# Editing a nanobody against a bacterial DinB-like domain-containing protein

Target sequence: MGRKEMLQNGVQQVFYEEEWYPPISEAVKNLTVEQACWQPEGAASNTIWENVNHLLIFKERLLSRLHEDDTFVAPQNNDETFIQGGPNDDAAWQQTVKRTLQVHDALQSSLTALQEAELDQLSPSLPVWQQYMNILLHDAYHTGQIIQLRKLQGSWPTHRSYL

Starting nanobody, numbered sequentially along the chain: QVQLVESGGGLVQAGGSLRLSCAASGFTYGGLIYHWYRQAPGKEREWVAAIAGSFNTTHYADSVKGRFTISRDNAKNTVYLQMNSLKPEDTAVYYCNVRSNSYYGPRENYWGQGTQVTVSS

The two are predicted to dock like this:
């Protein structure tokens, strides 16, 4: 199995297919906007919507690098990437979820179109394979936080099929 | 000391335009998210728009999409709300809000005093 196939499997698992843990698509499923904006008391914890936007902006950054999109303005501070809309705007929440799917699909398609040797290209300062690996690990990391928020607020199912 | 000062409110006829400004001072941390909220008489405060401090992500409430534009001028430390095609239902006090959504620390949340927007039919 080559590096490209390993990365393709990872991209599929973190968003679409449950292997050892629920993918992002399941983690955000059936949430109301109020649930997506819920924040715990005393909190260093970001909301579900803030976590989803945080993941989204770094996927958009990688996509812009792969497509050489000079119009993309990258974040200069990690904390500002935890942005969301308002707690009564369900349409904006649903659009965020839809946008996340679209960008993840675009990253999957871009990876499929790359030749194995192109994984070693710098874009701009890290190899493409490493940037995809960082996205995979980042998705898994924040998916765990999203699921924990759902457990704390009572919106996580009581039964899950692991395998 | 942190201050947010809104300006640019006023009376305008339906279909008109206004530009609100929010001048921010006393912030030394650059990881801030800027918001506009509004509150009509007898109603709860509702969120209108948000913008990240250093990149181009914006969010809008459905009720204002296509009519309102949030923007920033970091050199002036000022956030704007351009309001076009105003309707009587846009009548409210408009508030600037700044949040720090620190990954490692407590959230900070600052509000301005508000500016009145009145849209006549």
């Amino acid at each position: 199995m080559g590096r490209k196939e390993m990365l393709q499997n990872g991209v599929q698992q973190v968003f679409y297919e449950e292997e050892w843990y629920p993918p992002i698509s399941e983690a955000v499923k059936n949430l109301t906007v109020e649930q997506a904006c819920w924040q715990p008391e005393g909190a260093a914890s970001n909301t579900i919507w803030e976590n989803v936007n945080h993941l989204l902006i770094f996927k958009e950054r990688l996509l812009s690098r792969l497509h050489e999109d000079d119009t993309f303005v990258a974040p200069q501070n990690n904390d500002e990437t935890f942005i969301q809309g308002g707690p009564n705007d369900d349409a904006a929440w649903q659009q965020t979820v839809k946008r996340t799917l679209q960008v993840h699909d675009a990253l999957q398609s871009s990876l499929t179109a790359l030749q194995e040797a192109e994984l070693d290209q710098l874009s701009p300062s890290l190899p493409v394979w490493q940037q995809y690996m960082n996205i995979l690990l980042h998705d898994a990391y924040h998916t765990g936080q999203i699921i924990q928020l759902r457990k704390l607020q009572g919106s996580w199912p009581t039964h899950r099929s692991y395998l | 000391q942190v201050q947010l000062v809104e300006s640019g409110g006023g009376l305008v006829q339906a279909g008109g335009s206004l530009r609100l400004s929010c001048a921010a001072s006393g912030f030394t941390y650059g990881g801030l998210i800027y918001h506009w909220y509004r509150q009509a008489p007898g109603k709860e405060r509702e969120w209108v728009a948000a913008i990240a401090g250093s990149f181009n992500t914006t969010h809008y409430a459905d009720s204002v999409k296509g009519r309102f534009t949030i923007s920033r001028d970091n050199a002036k430390n000022t956030v704007y709300l351009q309001m076009n095609s105003l309707k009587p239902e846009d009548t409210a006090v408009y508030y600037c809000n700044v949040r720090s959504n620190s990954y490692y620390g407590p959230r900070e949340n600052y509000w301005g005093q508000g500016t009145q927007v009145t849209v006549s039919s």

All structures and binding effects described here are computed predictions, not measurements.

## The CDR3 tyrosine and the CDR2 loop

What does Y103F do? The binder's Y103, in CDR3, lies against the target's F82, Y141 and H142 and hydrogen-bonds to Y141, Q145 and, through its backbone, D79.

Prediction: Binding is about the same, so the starting nanobody remains the current lead. Phenylalanine only grazes the target's N78 and D79, which suggests that the tyrosine's many contacts add little overall.

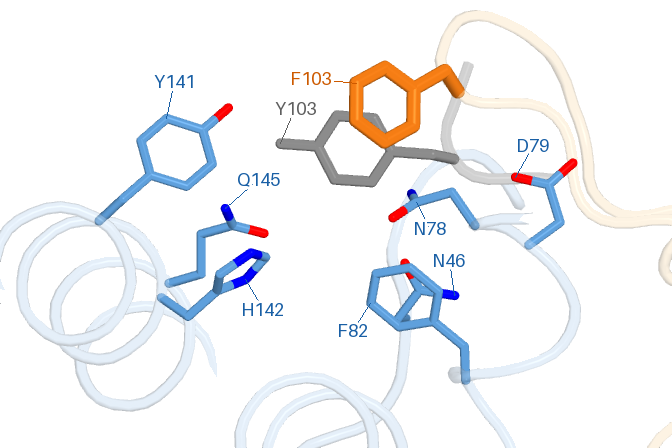
Y103F near target F82, Y141 and H142, with the old side chain gray, the new one orange and target residues blue. Dashes in these pictures mark polar contacts in a single prediction; some don't hold up in repeat predictions, and the text doesn't count them.

How about S54D in CDR2? This serine rests against the target's Q76 and hydrogen-bonds to its backbone, while bonding to E80 through both side chain and backbone.

Prediction: This design is expected to be a far weaker binder. No reliable bound arrangement emerges, perhaps because aspartate places a negative charge beside the target's E80 and cannot donate the serine's hydrogen bond.

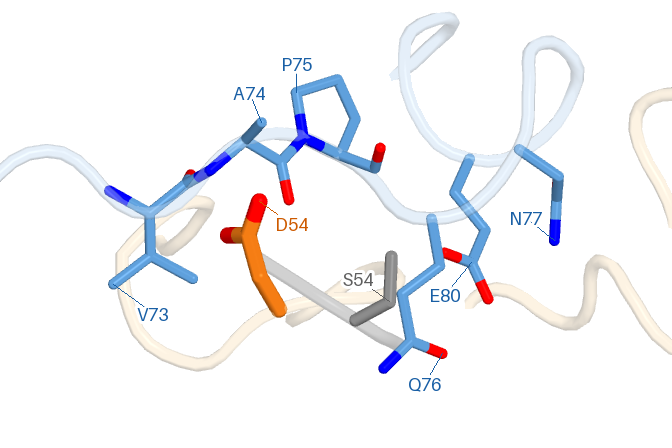
S54D beside target Q76 and E80.

What happens with I51F, at a binder position that only brushes the target's I83?

Prediction: A weaker binder is expected. The ring gains no contact, while binder S54 loses its hold on target Q76 and binder H59 its bond to target N53. The extra bulk may shift CDR2.

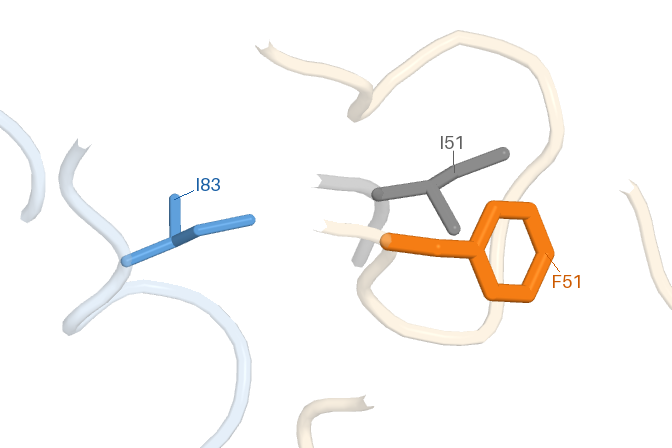
I51F near target I83.

What if S54Q puts glutamine in place of the serine bonded to the target's Q76 and E80?

Prediction: Binding is much weaker, and the nanobody cannot be placed with confidence. Glutamine is neutral, so charge cannot be the whole story here. Its side chain is probably too long for the space.

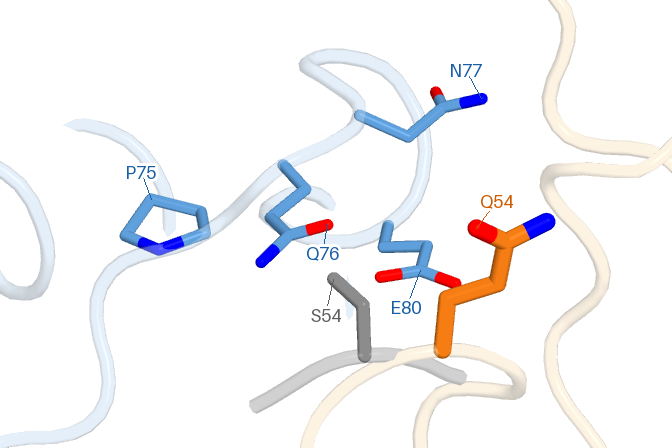
S54Q beside target P75, Q76 and E80.

How does A52Y fare? The binder's alanine makes only glancing contact with the target's E80 and I83.

Prediction: Expect a far weaker binder, with no dependable model of the complex. A residue with few contacts need not have room around it, and tyrosine likely crowds this part of the interface.

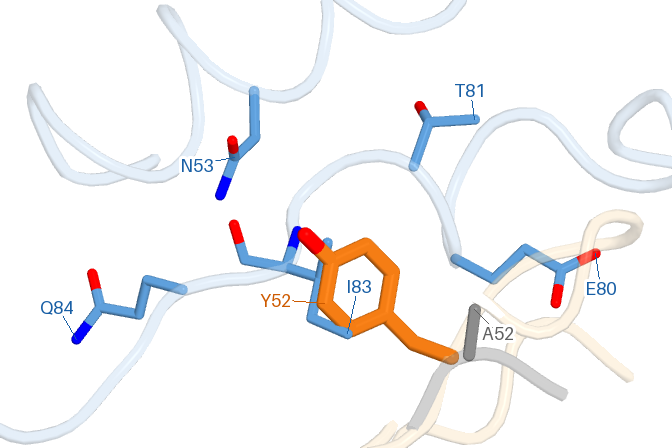
A52Y laid onto the earlier design's pose, near target E80, T81 and I83.

What comes of N56P, where the binder's asparagine leans on the target's V73?

Prediction: The design is expected to be a stronger binder and becomes the current lead. Proline keeps the V73 contact, and binder N101 gains a backbone hydrogen bond to target N46. The nonpolar ring plausibly suits valine and may steady the loop.

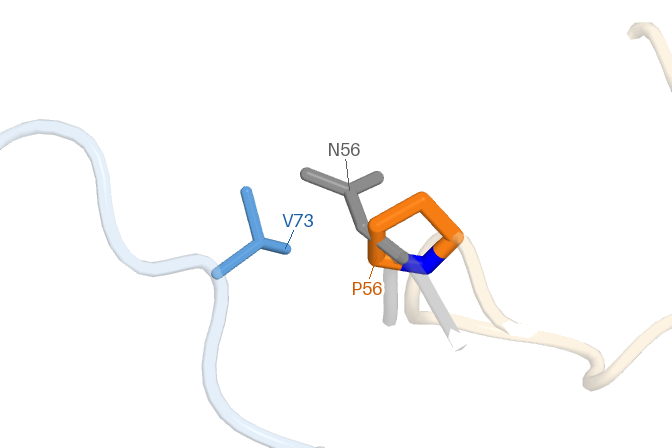
N56P next to target V73.

## CDR3 and the surface around target D79

What does Y103E change? The binder's tyrosine sits against the target's F82, Y141, H142 and Q145, bonding to Y141, Q145 and D79.

Prediction: Binding strengthens, and Y103E joins N56P in the current lead. Glutamate retains the target F82 contact and the backbone bond to D79, and adds a hydrogen bond to N78. Since tyrosine and phenylalanine perform alike, the gain may come from the carboxylate finding better polar partners.

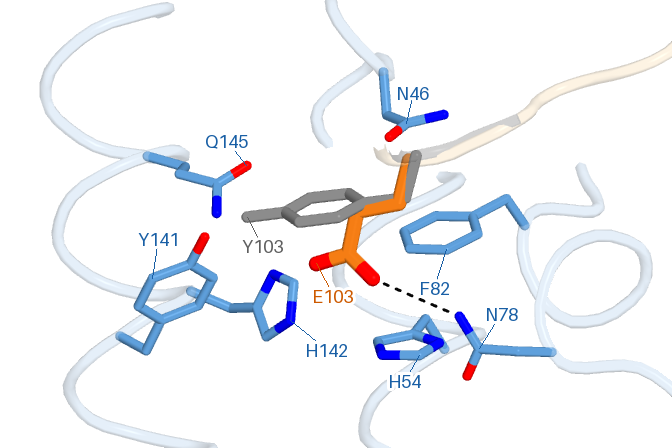
Y103E among target N78, F82, Y141 and H142.

Does G105A matter, at a binder glycine that skims the target's A44?

Prediction: Affinity is essentially unchanged, and the edit is dropped. Alanine hardly reaches A44 either, and binder A50 eases away from target I83 at no evident cost.

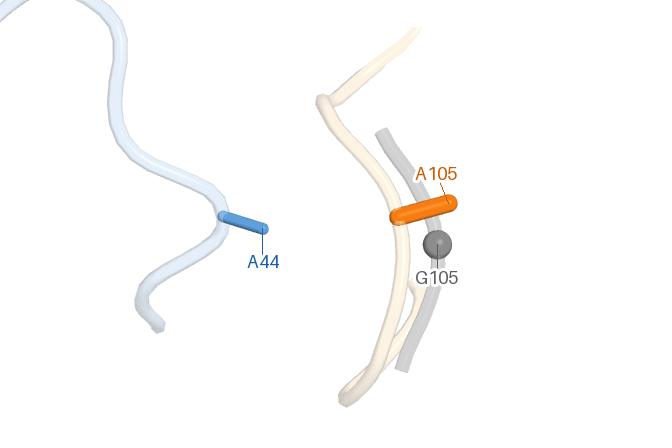
G105A near target A44.

What about F55M/S100K? Binder F55 nestles among the target's I57, V73, P75, E80 and T81, while binder S100 has no lasting target contact.

Prediction: The pair is expected to make a stronger binder, and both edits enter the current lead. Methionine keeps those neighbours except V73 and adds a backbone bond to target E80. Lysine forms a salt bridge with target D79. Elsewhere, binder A50 loses contact with target I83, and binder R107 loses a bond to the backbone of target S45. A more adaptable hydrophobic side chain or the new charge pair could explain the gain, but neither is tested alone.

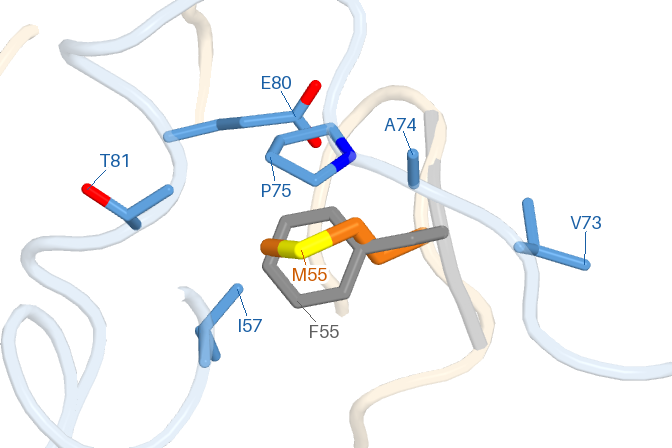
F55M among target I57, V73, P75 and T81.

How does the interface respond to G30K in CDR1, where the glycine lightly touches the target's N77?

Prediction: Binding stays comparable, so the current lead stands. Lysine meets and hydrogen-bonds to target Q76, and the backbone of binder G31 bonds to target E80. However, binder K100 loses its salt bridge to target D79, possibly cancelling those gains.

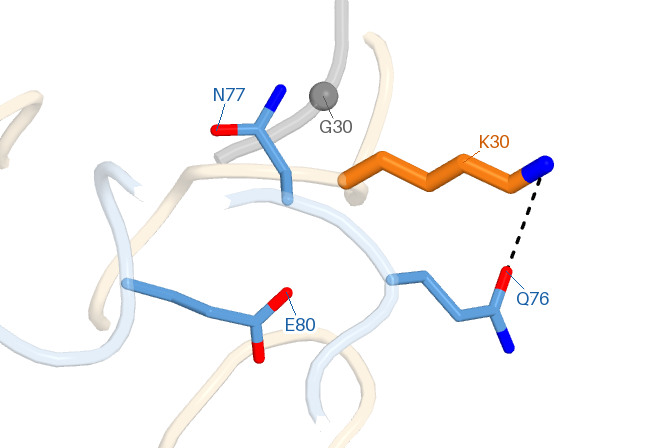
G30K near target Q76, N77 and E80.

## Around target E80 and I83

What follows from A50Q/E103Y? Binder A50 scarcely meets the target's I83 and Q84. Binder E103 touches the target's F82 and now bonds to H142 as well as N78 and D79.

Prediction: This is expected to be a weaker binder. Glutamine reaches target I83 and bonds to the Q84 backbone, and tyrosine recovers its old contacts. Binder M55 loses its bond to target E80, though, and binder H59 its contact with I83. Undoing the favorable glutamate is a plausible cause, although A50Q may contribute.

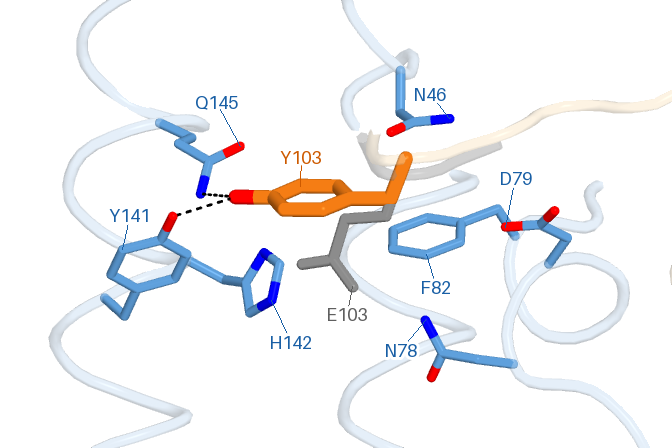
E103Y near target N78, F82 and Y141.

Where does I51L leave things, given the isoleucine's marginal contact with the target's I83?

Prediction: Binding is level with the current lead, which keeps I51. Leucine is just as peripheral, though binder A50 regains target I83 and binder H59 bonds to target N53. This position seems to accept a similar-sized side chain more readily than a ring.

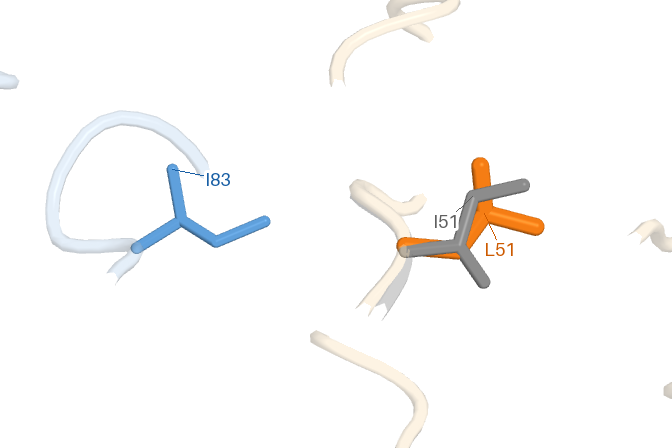
I51L near target I83.

What is the effect of S54G, which removes the binder side chain engaging the target's Q76 and E80?

Prediction: An equally strong binder is expected, and serine stays. Glycine keeps only the backbone bond to target E80, and neighbouring binder M55 loses its own. The serine hydroxyl appears dispensable in this lead, so aspartate and glutamine probably suffer from what they add.

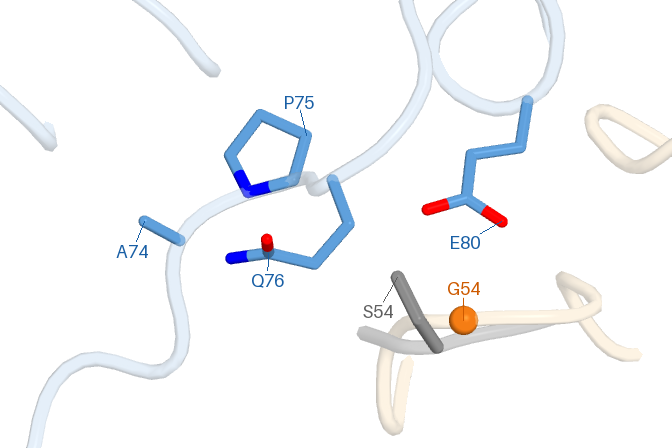
S54G beside target Q76 and E80.

How does T57W/N101D turn out? Binder T57 rests on the target's I83. Binder N101 hydrogen-bonds to the target's N46, E50 and F82 backbone.

Prediction: Affinity falls sharply. Tryptophan covers target I83 and Q84, but aspartate loses the asparagine's bonds and sits near the like charge of target E50. Binder R99 gains a salt bridge to E50, while binder K100 loses its bridge to D79. Repulsion and lost hydrogen bonds are likely culprits, though the bulky tryptophan could share the blame.

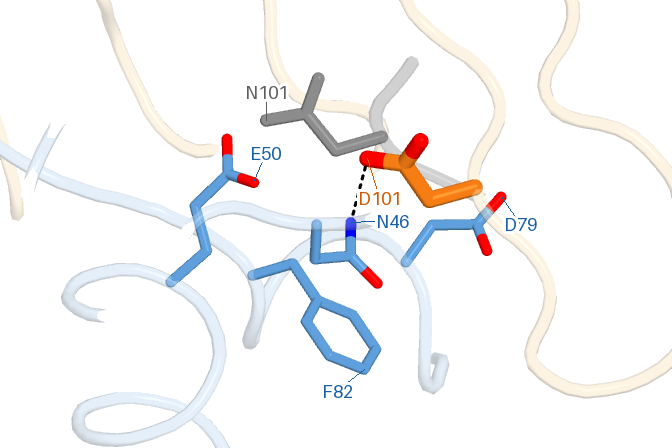
N101D near target N46, E50 and F82.

And I33D, at the CDR1 isoleucine lying across the target's E80 and I83?

Prediction: The nanobody is expected to be a weaker binder. Aspartate touches both residues still, but an acid is presumably a poor partner for another acid and a hydrophobic side chain. Binder G53, H59 and K100 also lose interactions with target E80, I83 and D79, respectively.

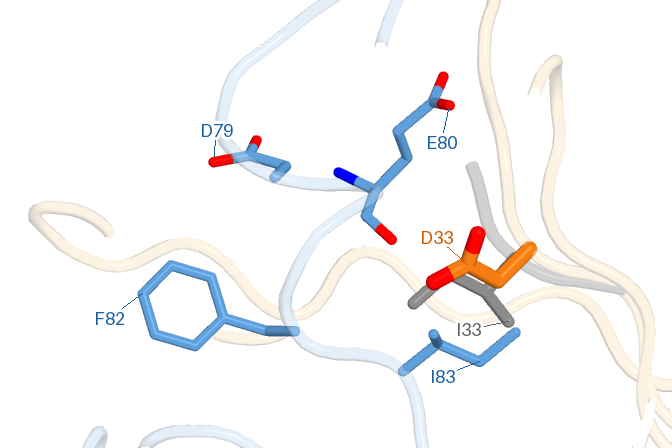
I33D against target E80 and I83.

What does T57I/E103Y bring? The binder's threonine contacts target I83, and its glutamate engages target N78, D79, F82 and H142.

Prediction: Binding weakens. The new isoleucine touches both I83 and the target's own I57. Tyrosine returns to target Y141 and Q145, but without the bonds to N78 and D79. Both designs that restore tyrosine lose ground, which points toward glutamate being preferred, although neither isolates that edit.

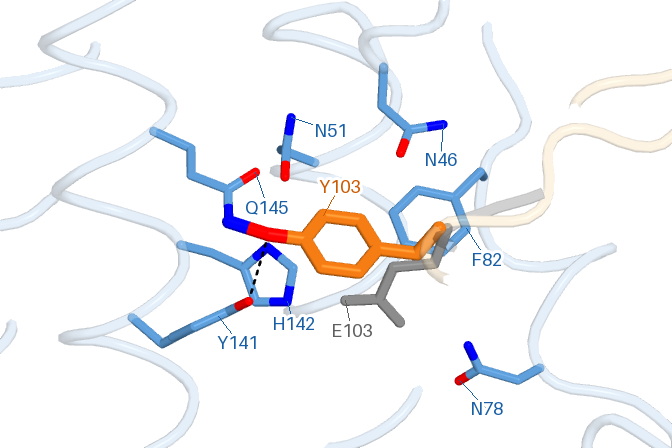
E103Y among target F82, Y141, H142 and Q145.

## The target loops at N77 and A44

What about G31Y, where the binder's glycine lies just within reach of the target's N77, D79 and E80?

Prediction: A weaker binder is the expected result. Tyrosine settles against target Q76 and N77, while target N46 trades its hydrogen bond with binder N101 for one with binder R107. These contacts do not clearly explain the decline.

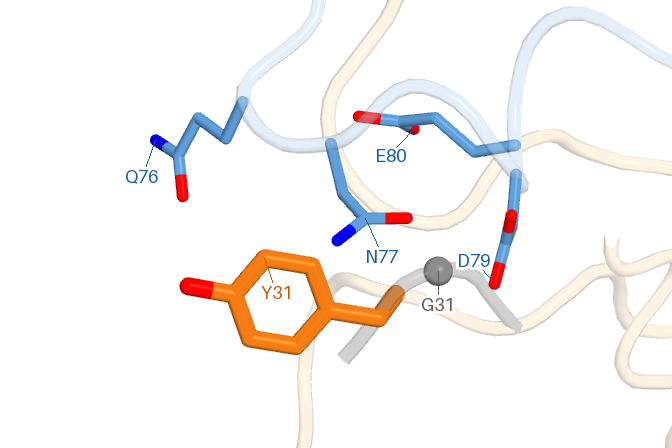
G31Y near target Q76 and N77.

How does S54N/R107H compare? Binder S54 bonds to the target's Q76 and E80. Binder R107 touches the target's Q39 and A44 and forms a salt bridge with E50.

Prediction: There is no appreciable change in binding, and neither edit is kept. Asparagine, neutral and shorter than glutamine, retains the Q76 contact and the backbone bond to E80. Histidine gives up the salt bridge but bonds to target Q39 and lies along A44, S45 and N46. Both edits may be tolerated, or their effects may offset each other.

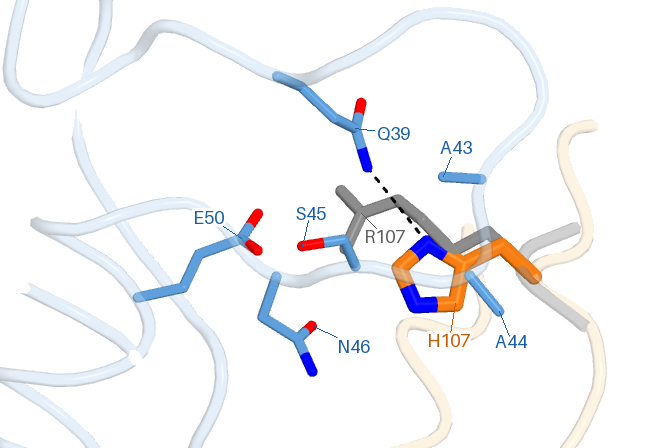
R107H near target Q39, A44 and E50.

## What this target wants

The best design carries N56P/F55M/S100K/Y103E. It has a confidently modelled interface and is expected to be a far stronger binder than the starting nanobody.

Its sequence: QVQLVESGGGLVQAGGSLRLSCAASGFTYGGLIYHWYRQAPGKEREWVAAIAGSMPTTHYADSVKGRFTISRDNAKNTVYLQMNSLKPEDTAVYYCNVRKNSEYGPRENYWGQGTQVTVSS

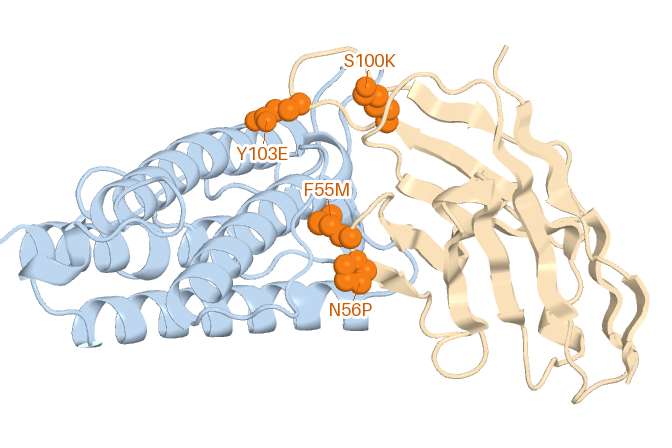
The whole final complex, with the target pale blue, the binder pale orange and side chains that differ from the start as orange spheres.

The modelled interface centers on the target's stretch from D79 to I83, where acidic and hydrophobic residues sit side by side. The predictions favor hydrophobic I33 on the binder, which covers target I83 together with binder T57 and H59. The CDR2 backbone at positions 53 to 55 holds target E80. Binder position 54 suits a compact, uncharged residue, 55 holds a hydrophobic one, and 56 favors proline against target V73.

In CDR3, the predictions favor matching charge locally. Glutamate suits binder position 103, near target N78 and H142, while neutral N101 supplies hydrogen bonds beside target E50. Binder K100 pairs with target D79, though its benefit is seen only together with F55M.

The predictions argue against acids facing target E80 and probably E50, aromatic rings at binder positions 31, 51 and 52, and a long side chain at 54. They also caution against simply adding contacts: several edits touch more of the target with no gain in predicted binding.